# Designing a minibinder against FliW, change by change

The starting design is a 65-residue minibinder with two main helices, and the prediction cannot place it on its target with any confidence. That target is the flagellar assembly factor FliW from Paraliobacillus, or possibly one domain of it.

Target sequence: MKIQTKYHGEIEITNDEVINFFKGIPGFSDEDKFILLDLQENSLFQVLQSIKTKDLGFIVIDPYHVYSDYAFDLDDQTVENLEITSPEQVKVLAIVSVEDPFEKSTLNLQAPLVINQVNLCAKQYVTNDKNHFIKAPLQPLKQRSEE

Starting binder: LSKEILMLALEYLGAFLKIIKTTDPEEKKKYEEEYERLKKQVKAGEPEYMKEYKEYLKKNGQYIQ

The predicted pose of the binder on its target:
Amino acid sequence: MKIQTKYHGEIEITNDEVINFFKGIPGFSDEDKFILLDLQENSLFQVLQSIKTKDLGFIVIDPYHVYSDYAFDLDDQTVENLEITSPEQVKVLAIVSVEDPFEKSTLNLQAPLVINQVNLCAKQYVTNDKNHFIKAPLQPLKQRSEE
Amino acid sequence: LSKEILMLALEYLGAFLKIIKTTDPEEKKKYEEEYERLKKQVKAGEPEYMKEYKEYLKKNGQYIQ
């Protein structure tokens, strides 16, 4: 099928690439179907692009690239709803808020996107850890290189 | 992941987004030149790490103990 995208123009995709968000994404409950697109060659960032809404695309990154100690547990309901049977099925992405200057950009560690890579079912999951900030810096301040 | 790789990735992203948002031809040309410079640096900076990280995510067991 052909879709319109925010950053990639018109592209052709197959149904086996479509990620299905269980009950949509909070704030966009009528948007339940997305595709994950590479934003640039060899970039850490991807775009979670709505298949029906051209201007709806979230810039995302694997939060472990930025915060290597980032961890959270999935509750039993989420494991059941996404049909997760082993941990290697799980992909985690955090939505990036791009700022100007871009060095001030942040990622949402409180509500990561959890994706089962086998069946492509997904959910935006809210963690219960108070240290998971909604606007966490993309550059960890506590591990700054002081040269 | 190293600070240098993260900063390079951010600059690379920022240049891409500025190209898309900018309507002034002179500013767009400036950002396009910066983008090409950063693309060369990213290409030199071990793009295979990104593929390995994606395969590593299949094991997301670090999230689900």

All the structures and outcomes here are computed, and none has been measured in the lab. Each round changes the template, meaning the best design so far, and is judged against it.

## Round 1: K58R

K58R, in the binder's second helix, ranks about the same as the start. Arginine keeps the positive charge of lysine, and the binder still has no reliable placement, so there are no contacts to interpret. Lys58 stays.

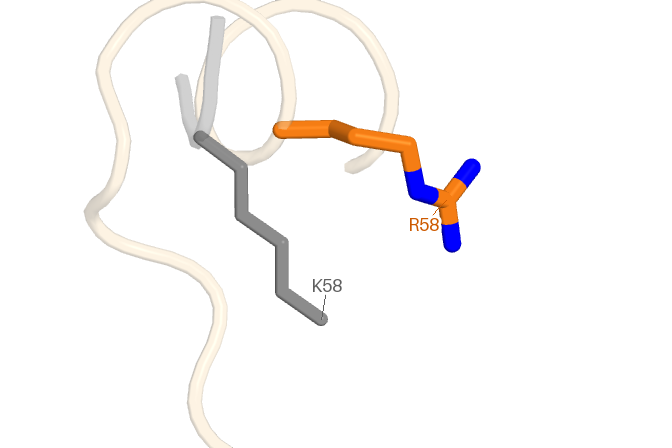
K58R with the old binder laid onto the new pose, the old side chain gray and the new one orange; target residues would be blue, but none is close enough to draw. In every panel, a dashed line is a polar contact in that particular model; the text goes by what most predictions agree on, which may be fewer bonds.

## Round 2: A9S and E46W

With A9S in the first helix and E46W in the second, the design ranks far better and becomes the template. The binder now has a defined pose: Ser9 rests against the target's Leu44, and Trp46 lies across Asn42, Ser43 and Leu44 in the same target loop. A broad indole ring plausibly covers this loop better than a charged glutamate can, but this round cannot divide the credit between the changes.

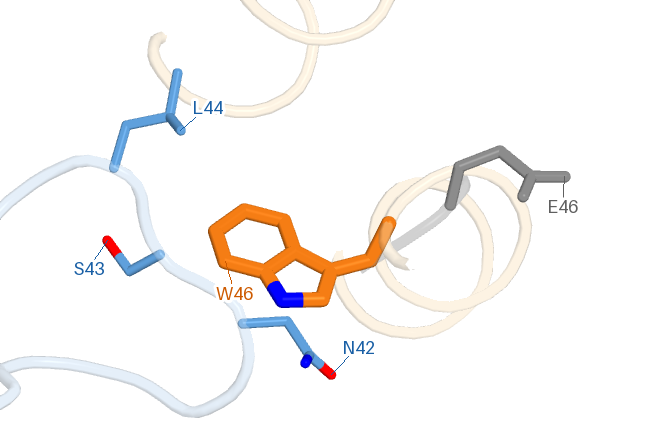
E46W beside the target's Asn42, Ser43 and Leu44.

## Round 3: K43A

Trimming the second helix with K43A makes no real difference to the ranking. Lys43 only grazes the target's Glu41 and Asn42, and alanine just brushes Asn42, while the binder's Trp46 gains a hydrogen bond to that asparagine. The long side chain seems dispensable, but the template keeps it.

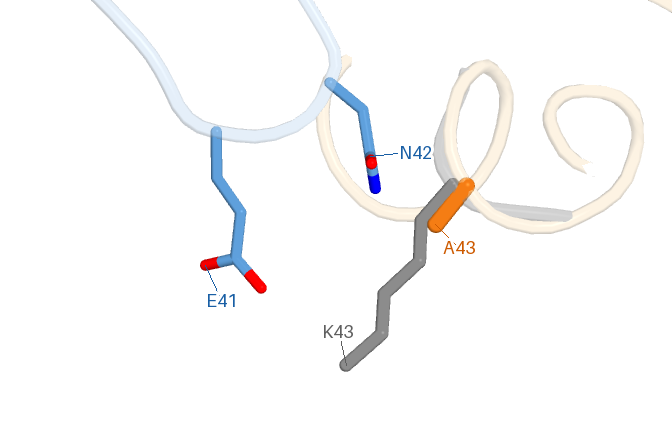
K43A near the target's Glu41 and Asn42.

## Round 4: L17I

L17I, in the first helix, comes out level. Leu17 nestles against the target's hydrophobic Ile59, Val98 and Phe102. Isoleucine, which branches closer to the backbone, only skims Ile59 and Val98 and loses Phe102. The looser fit carries no clear cost, and Leu17 remains.

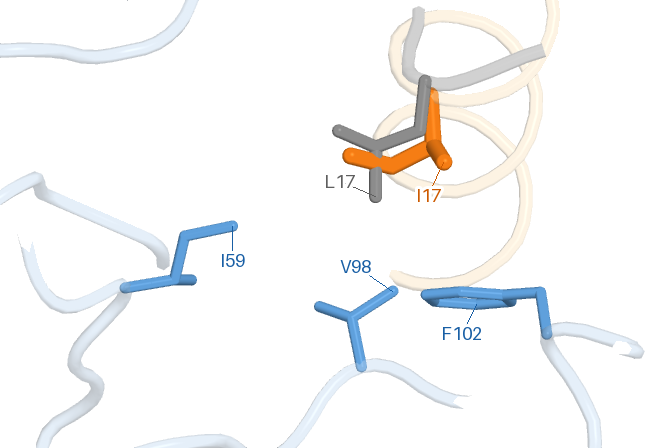
L17I with the target's Ile59, Val98 and Phe102.

## Round 5: W46Q and Q62F

Together, W46Q and Q62F are predicted to weaken binding, and both are dropped. Gln46 keeps the target's Asn42 but gives up Ser43 and Leu44. In the binder's tail, Phe62 reaches the target's Pro87 and Val90, where glutamine had no lasting partner, while the binder's Gln65 leaves the target's Asp73. Lost loop coverage may outweigh the new hydrophobic contact, though the pair alone cannot show that.

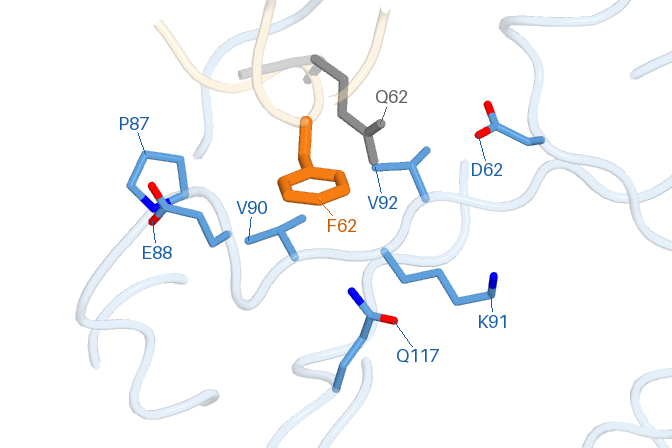
Q62F among the target's Asp62, Pro87, Glu88, Val90, Lys91, Val92 and Gln117.

## Round 6: Y63D

The ranking holds steady with Y63D, another tail change. Tyr63 hydrogen-bonds to the target's Asp62 and leans on Tyr64, Phe72 and Val92, whereas aspartate makes only glancing contact with Gln117. The binder's Ile20 and Gln65 also lose the target's Tyr7 and Asp73, respectively. Shedding so much without penalty suggests the tail contributes little here. Tyr63 is retained.

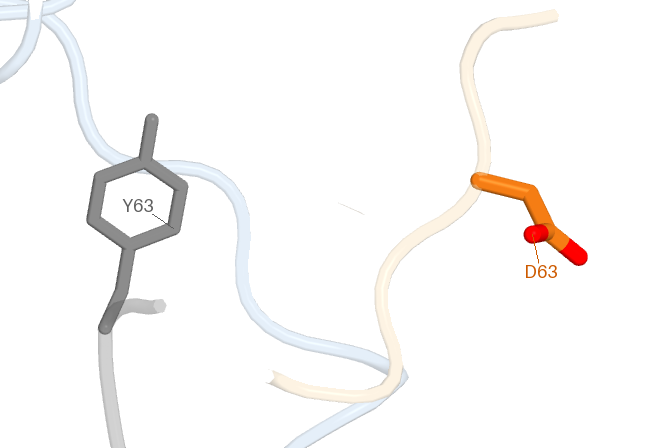
Y63D with the old binder laid onto the new pose and no target residue near enough to draw.

## Round 7: Y56H

Y56H comes out ahead in the prediction and joins the template. Late in the second helix, the old and new rings both sit against the target's Tyr64. Histidine is smaller and offers different hydrogen-bonding geometry, which might suit that neighbor, but the contacts do not explain the gain.

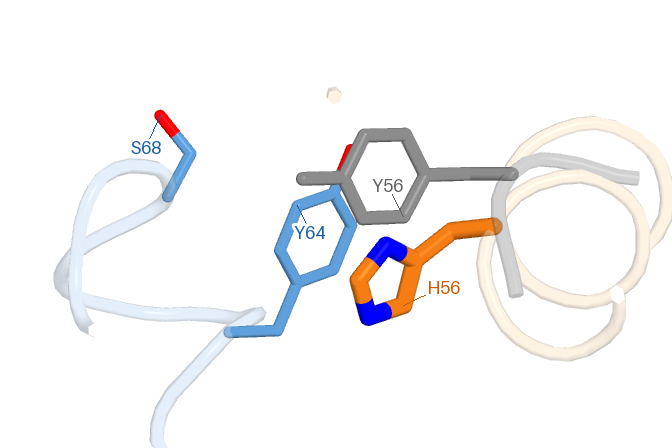
Y56H next to the target's Tyr64 and Ser68.

## Round 8: L1Y and L6F

The aromatic pair L1Y and L6F ranks worse. At the binder's N-terminus, Tyr1 trades leucine's packing against the target's Tyr64 for a hydrogen bond to its backbone. In the first helix, Phe6 extends from the target's Val66 to Leu44 and His65.

Elsewhere, the binder's Leu13 and Leu57 gain the target's Gln40 and Tyr64, respectively, while Leu17 loses Val98. The bulkier rings may nudge the helix out of position, though neither can be singled out. Both leucines stay.

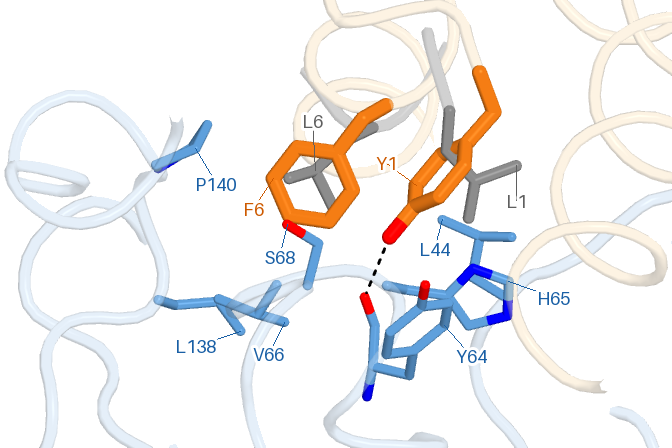
L6F and L1Y with the target's Leu44, Tyr64, His65, Val66, Ser68, Leu138 and Pro140.

## Round 9: W46Q

On its own, W46Q comes out behind. Glutamine still touches the target's Asn42 and adds a hydrogen bond to its backbone, but again abandons Ser43 and Leu44. That bond apparently cannot replace the ring's coverage, and this change may account for round 5's setback. Trp46 holds its place.

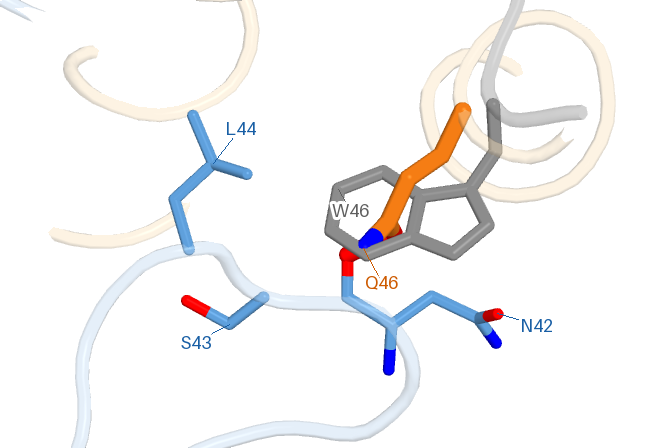
W46Q against the target's Asn42, Ser43 and Leu44.

## Round 10: K3V

K3V is predicted to weaken binding and is discarded. Early in the first helix, Lys3 just brushes the target's Val66, while valine finds no consistent partner. The binder's Leu13 also loses the target's Phe102. Valine is a poor helix former and suits exposed positions badly, so the cost may be indirect.

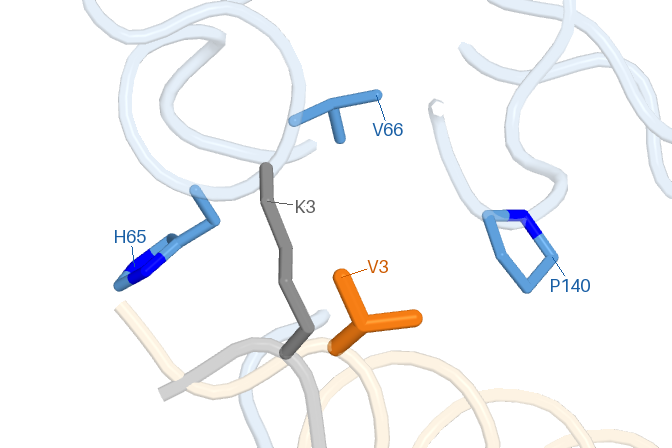
K3V near the target's His65, Val66 and Pro140.

## Round 11: K39R

K39R neither helps nor hurts the ranking. From the second helix, Lys39 lies against the target's Glu41 and forms a salt bridge with it. Arginine preserves the bridge without the packing, and the binder's Lys43 also pairs with Glu41. Either positive side chain seems to serve, and Lys39 stays.

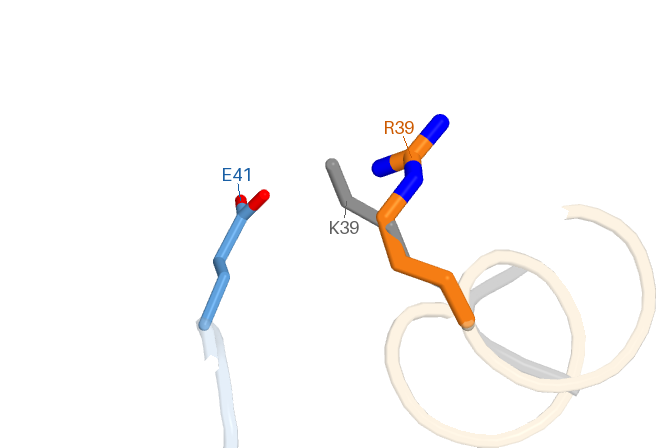
K39R facing the target's Glu41.

## Round 12: G14K and Q62R

Combining G14K and Q62R is predicted to strengthen binding, and both are carried forward. In the first helix, Gly14 hardly reaches the target's Phe102; lysine lays its hydrocarbon stem against that ring and forms a salt bridge with Glu103. In the tail, Arg62 pairs with the target's Asp62, where glutamine had no stable contact.

There are apparent costs: the binder's Glu11 ends up near the like-charged Glu103, and its Met7, Leu13 and Leu17 lose the target's Gln139, Leu39 and Ile59, respectively. Matching the acidic surface could explain the net gain, as could replacing a flexible glycine in a helix. Neither change is tested alone.

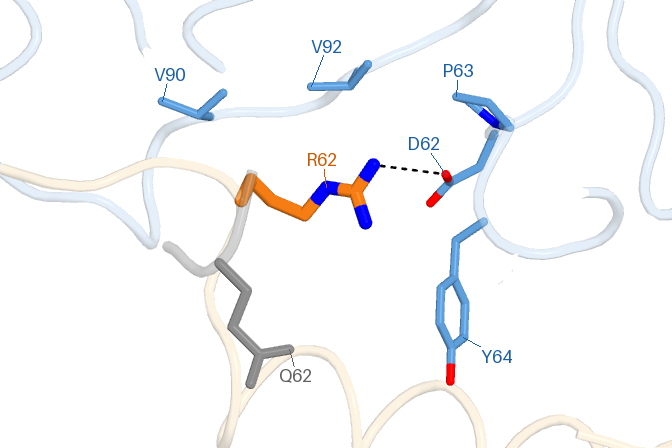
Q62R with the target's Asp62, Pro63, Tyr64, Val90 and Val92.

## Round 13: L1E and K39M

L1E with K39M ranks alongside the template, which is left as it is. Glu1 loses leucine's contact with the target's Tyr64, and the binder's His56 loses a hydrogen bond it has by now formed to that tyrosine. Neutral Met39 cannot form a salt bridge and only grazes the target's Glu41. The binder's Lys43 takes over that bridge and Leu13 regains the target's Leu39, which may compensate.

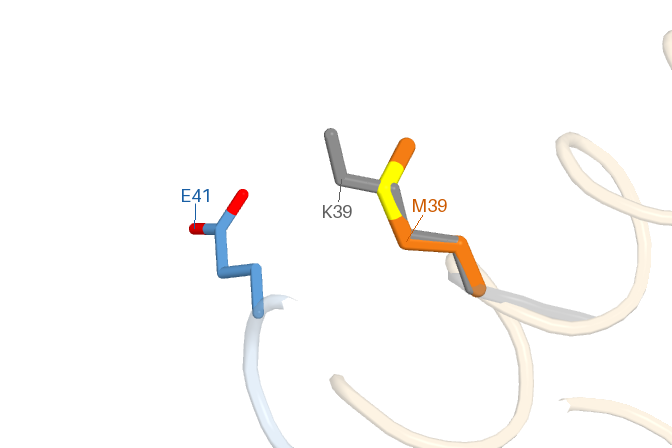
K39M beside the target's Glu41.

## Round 14: K3Q

K3Q leaves the ranking essentially unmoved and is not adopted. Lys3 now skims the target's Leu141, and glutamine has no regular contact. Since valine hurt and glutamine does not, this position probably prefers a polar, helix-friendly residue without needing a positive charge.

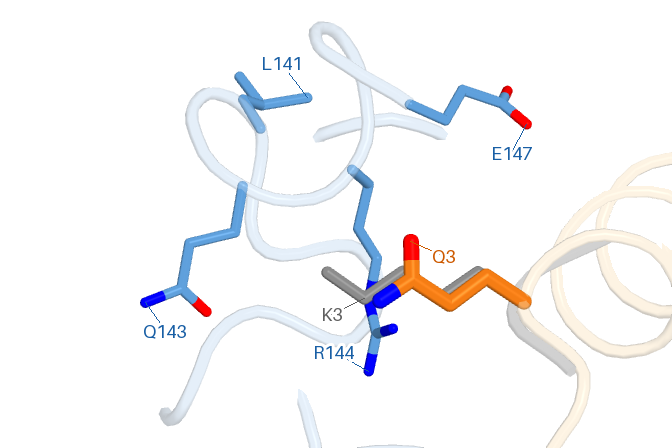
K3Q near the target's Leu141, Gln143, Arg144 and Glu147.

## Round 15: W46E

Restoring the original glutamate with W46E ranks far worse, so Trp46 stays. Glu46 touches and hydrogen-bonds to the target's Asn42 but leaves Ser43 and Leu44. Farther away, the binder's Leu1 and His56 lose their packing and hydrogen bond, respectively, with the target's Tyr64.

Glutamate gives up the same coverage as glutamine, and its negative charge may add a penalty near a loop containing Glu41. Because the binder's Ser9 is still present, the tryptophan likely supplied much of round 2's gain.

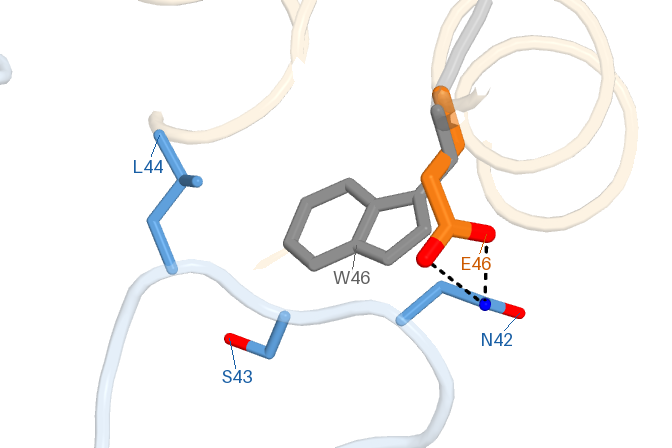
W46E at the target's Asn42, Ser43 and Leu44.

## Round 16: Y12E

Y12E, in the first helix, finishes even with the template. Tyr12 rests on the target's Gln40, with hydrogen bonds to that residue and to the backbone of Glu41. Glutamate keeps contact and a hydrogen bond with Gln40 only.

Around it, the binder's Phe16 loses Gln40 and Lys39 loses Glu41, while Ile5 reaches the target's Leu44, Leu13 reaches Ile59, and Tyr35 hydrogen-bonds to Gln40. These shifts appear to cancel, and Tyr12 remains.

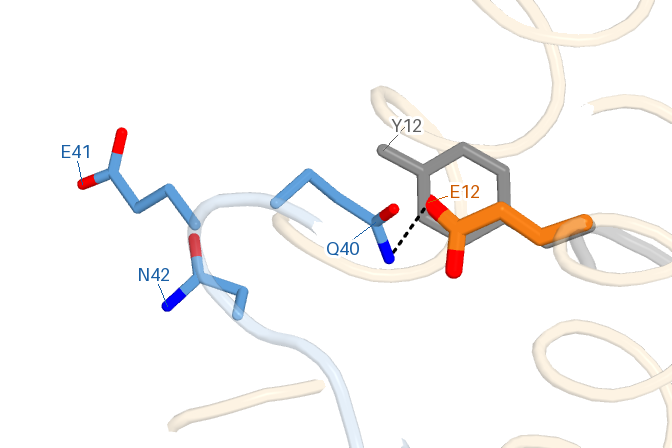
Y12E with the target's Gln40, Glu41 and Asn42.

## Round 17: Y35N

The design ranks better with Y35N, which enters the template. In the second helix, Tyr35 leans against the target's Gln40, whereas asparagine hydrogen-bonds to it. The binder's Tyr12 gains the target's Ser43, and Ile20 loses Tyr7. Two amides make natural partners, and the smaller side chain may let the loop settle more comfortably.

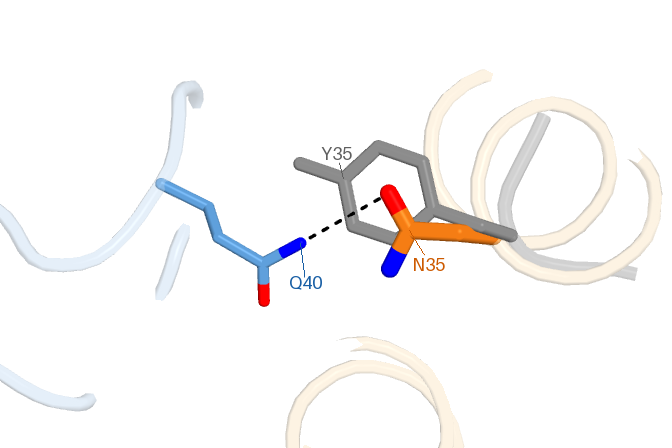
Y35N beside the target's Gln40.

## The resulting design

The best design overall carries A9S, G14K, Y35N, E46W, Y56H and Q62R. It ranks far better than the start, and its interface is predicted with confidence.

Final binder: LSKEILMLSLEYLKAFLKIIKTTDPEEKKKYEEENERLKKQVKAGWPEYMKEYKEHLKKNGRYIQ

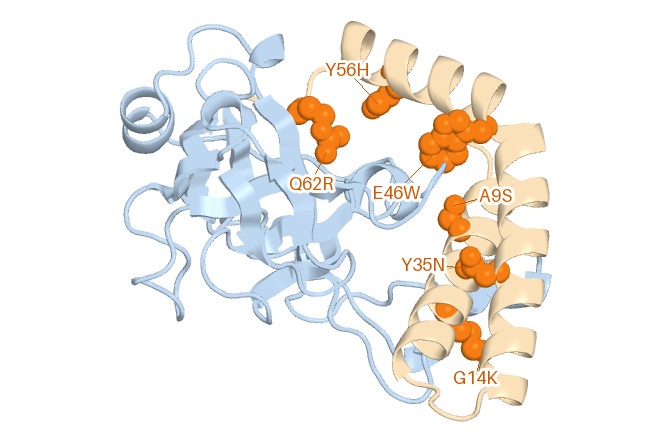
The whole final complex, with the target pale blue, the binder pale orange and side chains that differ from the start as orange spheres.

## What FliW wants from a binder

The predictions favor covering the target loop from Leu39 to Phe45. The clearest preference is a broad aromatic at binder position 46, where tryptophan spans the target's Asn42 to Leu44. Binder Ser9, Tyr12, Phe16 and Val42 also line this loop, and a small amide at position 35 suits the target's Gln40.

On the binder's first helix, hydrophobic Leu10, Leu13 and Leu17 gather around the target's Phe102. Lys14 adds a nonpolar stem for that ring and a charge for Glu103. Its companion change, Arg62, keeps no steady contact in the final model.

The target's Tyr64 to Val66 provide another foothold, met by binder Leu1, Leu6, Tyr49, Tyr53 and His56, with histidine preferred to tyrosine at 56. Binder positions 12, 39, 43 and 63 tolerate the changes tried.

The predictions disfavor glutamine and especially glutamate at binder position 46, valine at 3, and the aromatic pair at 1 and 6. Extra contacts alone do not ensure a gain: a new hydrogen bond is a poor trade here if it leaves the target's Ser43 and Leu44 without the tryptophan's cover.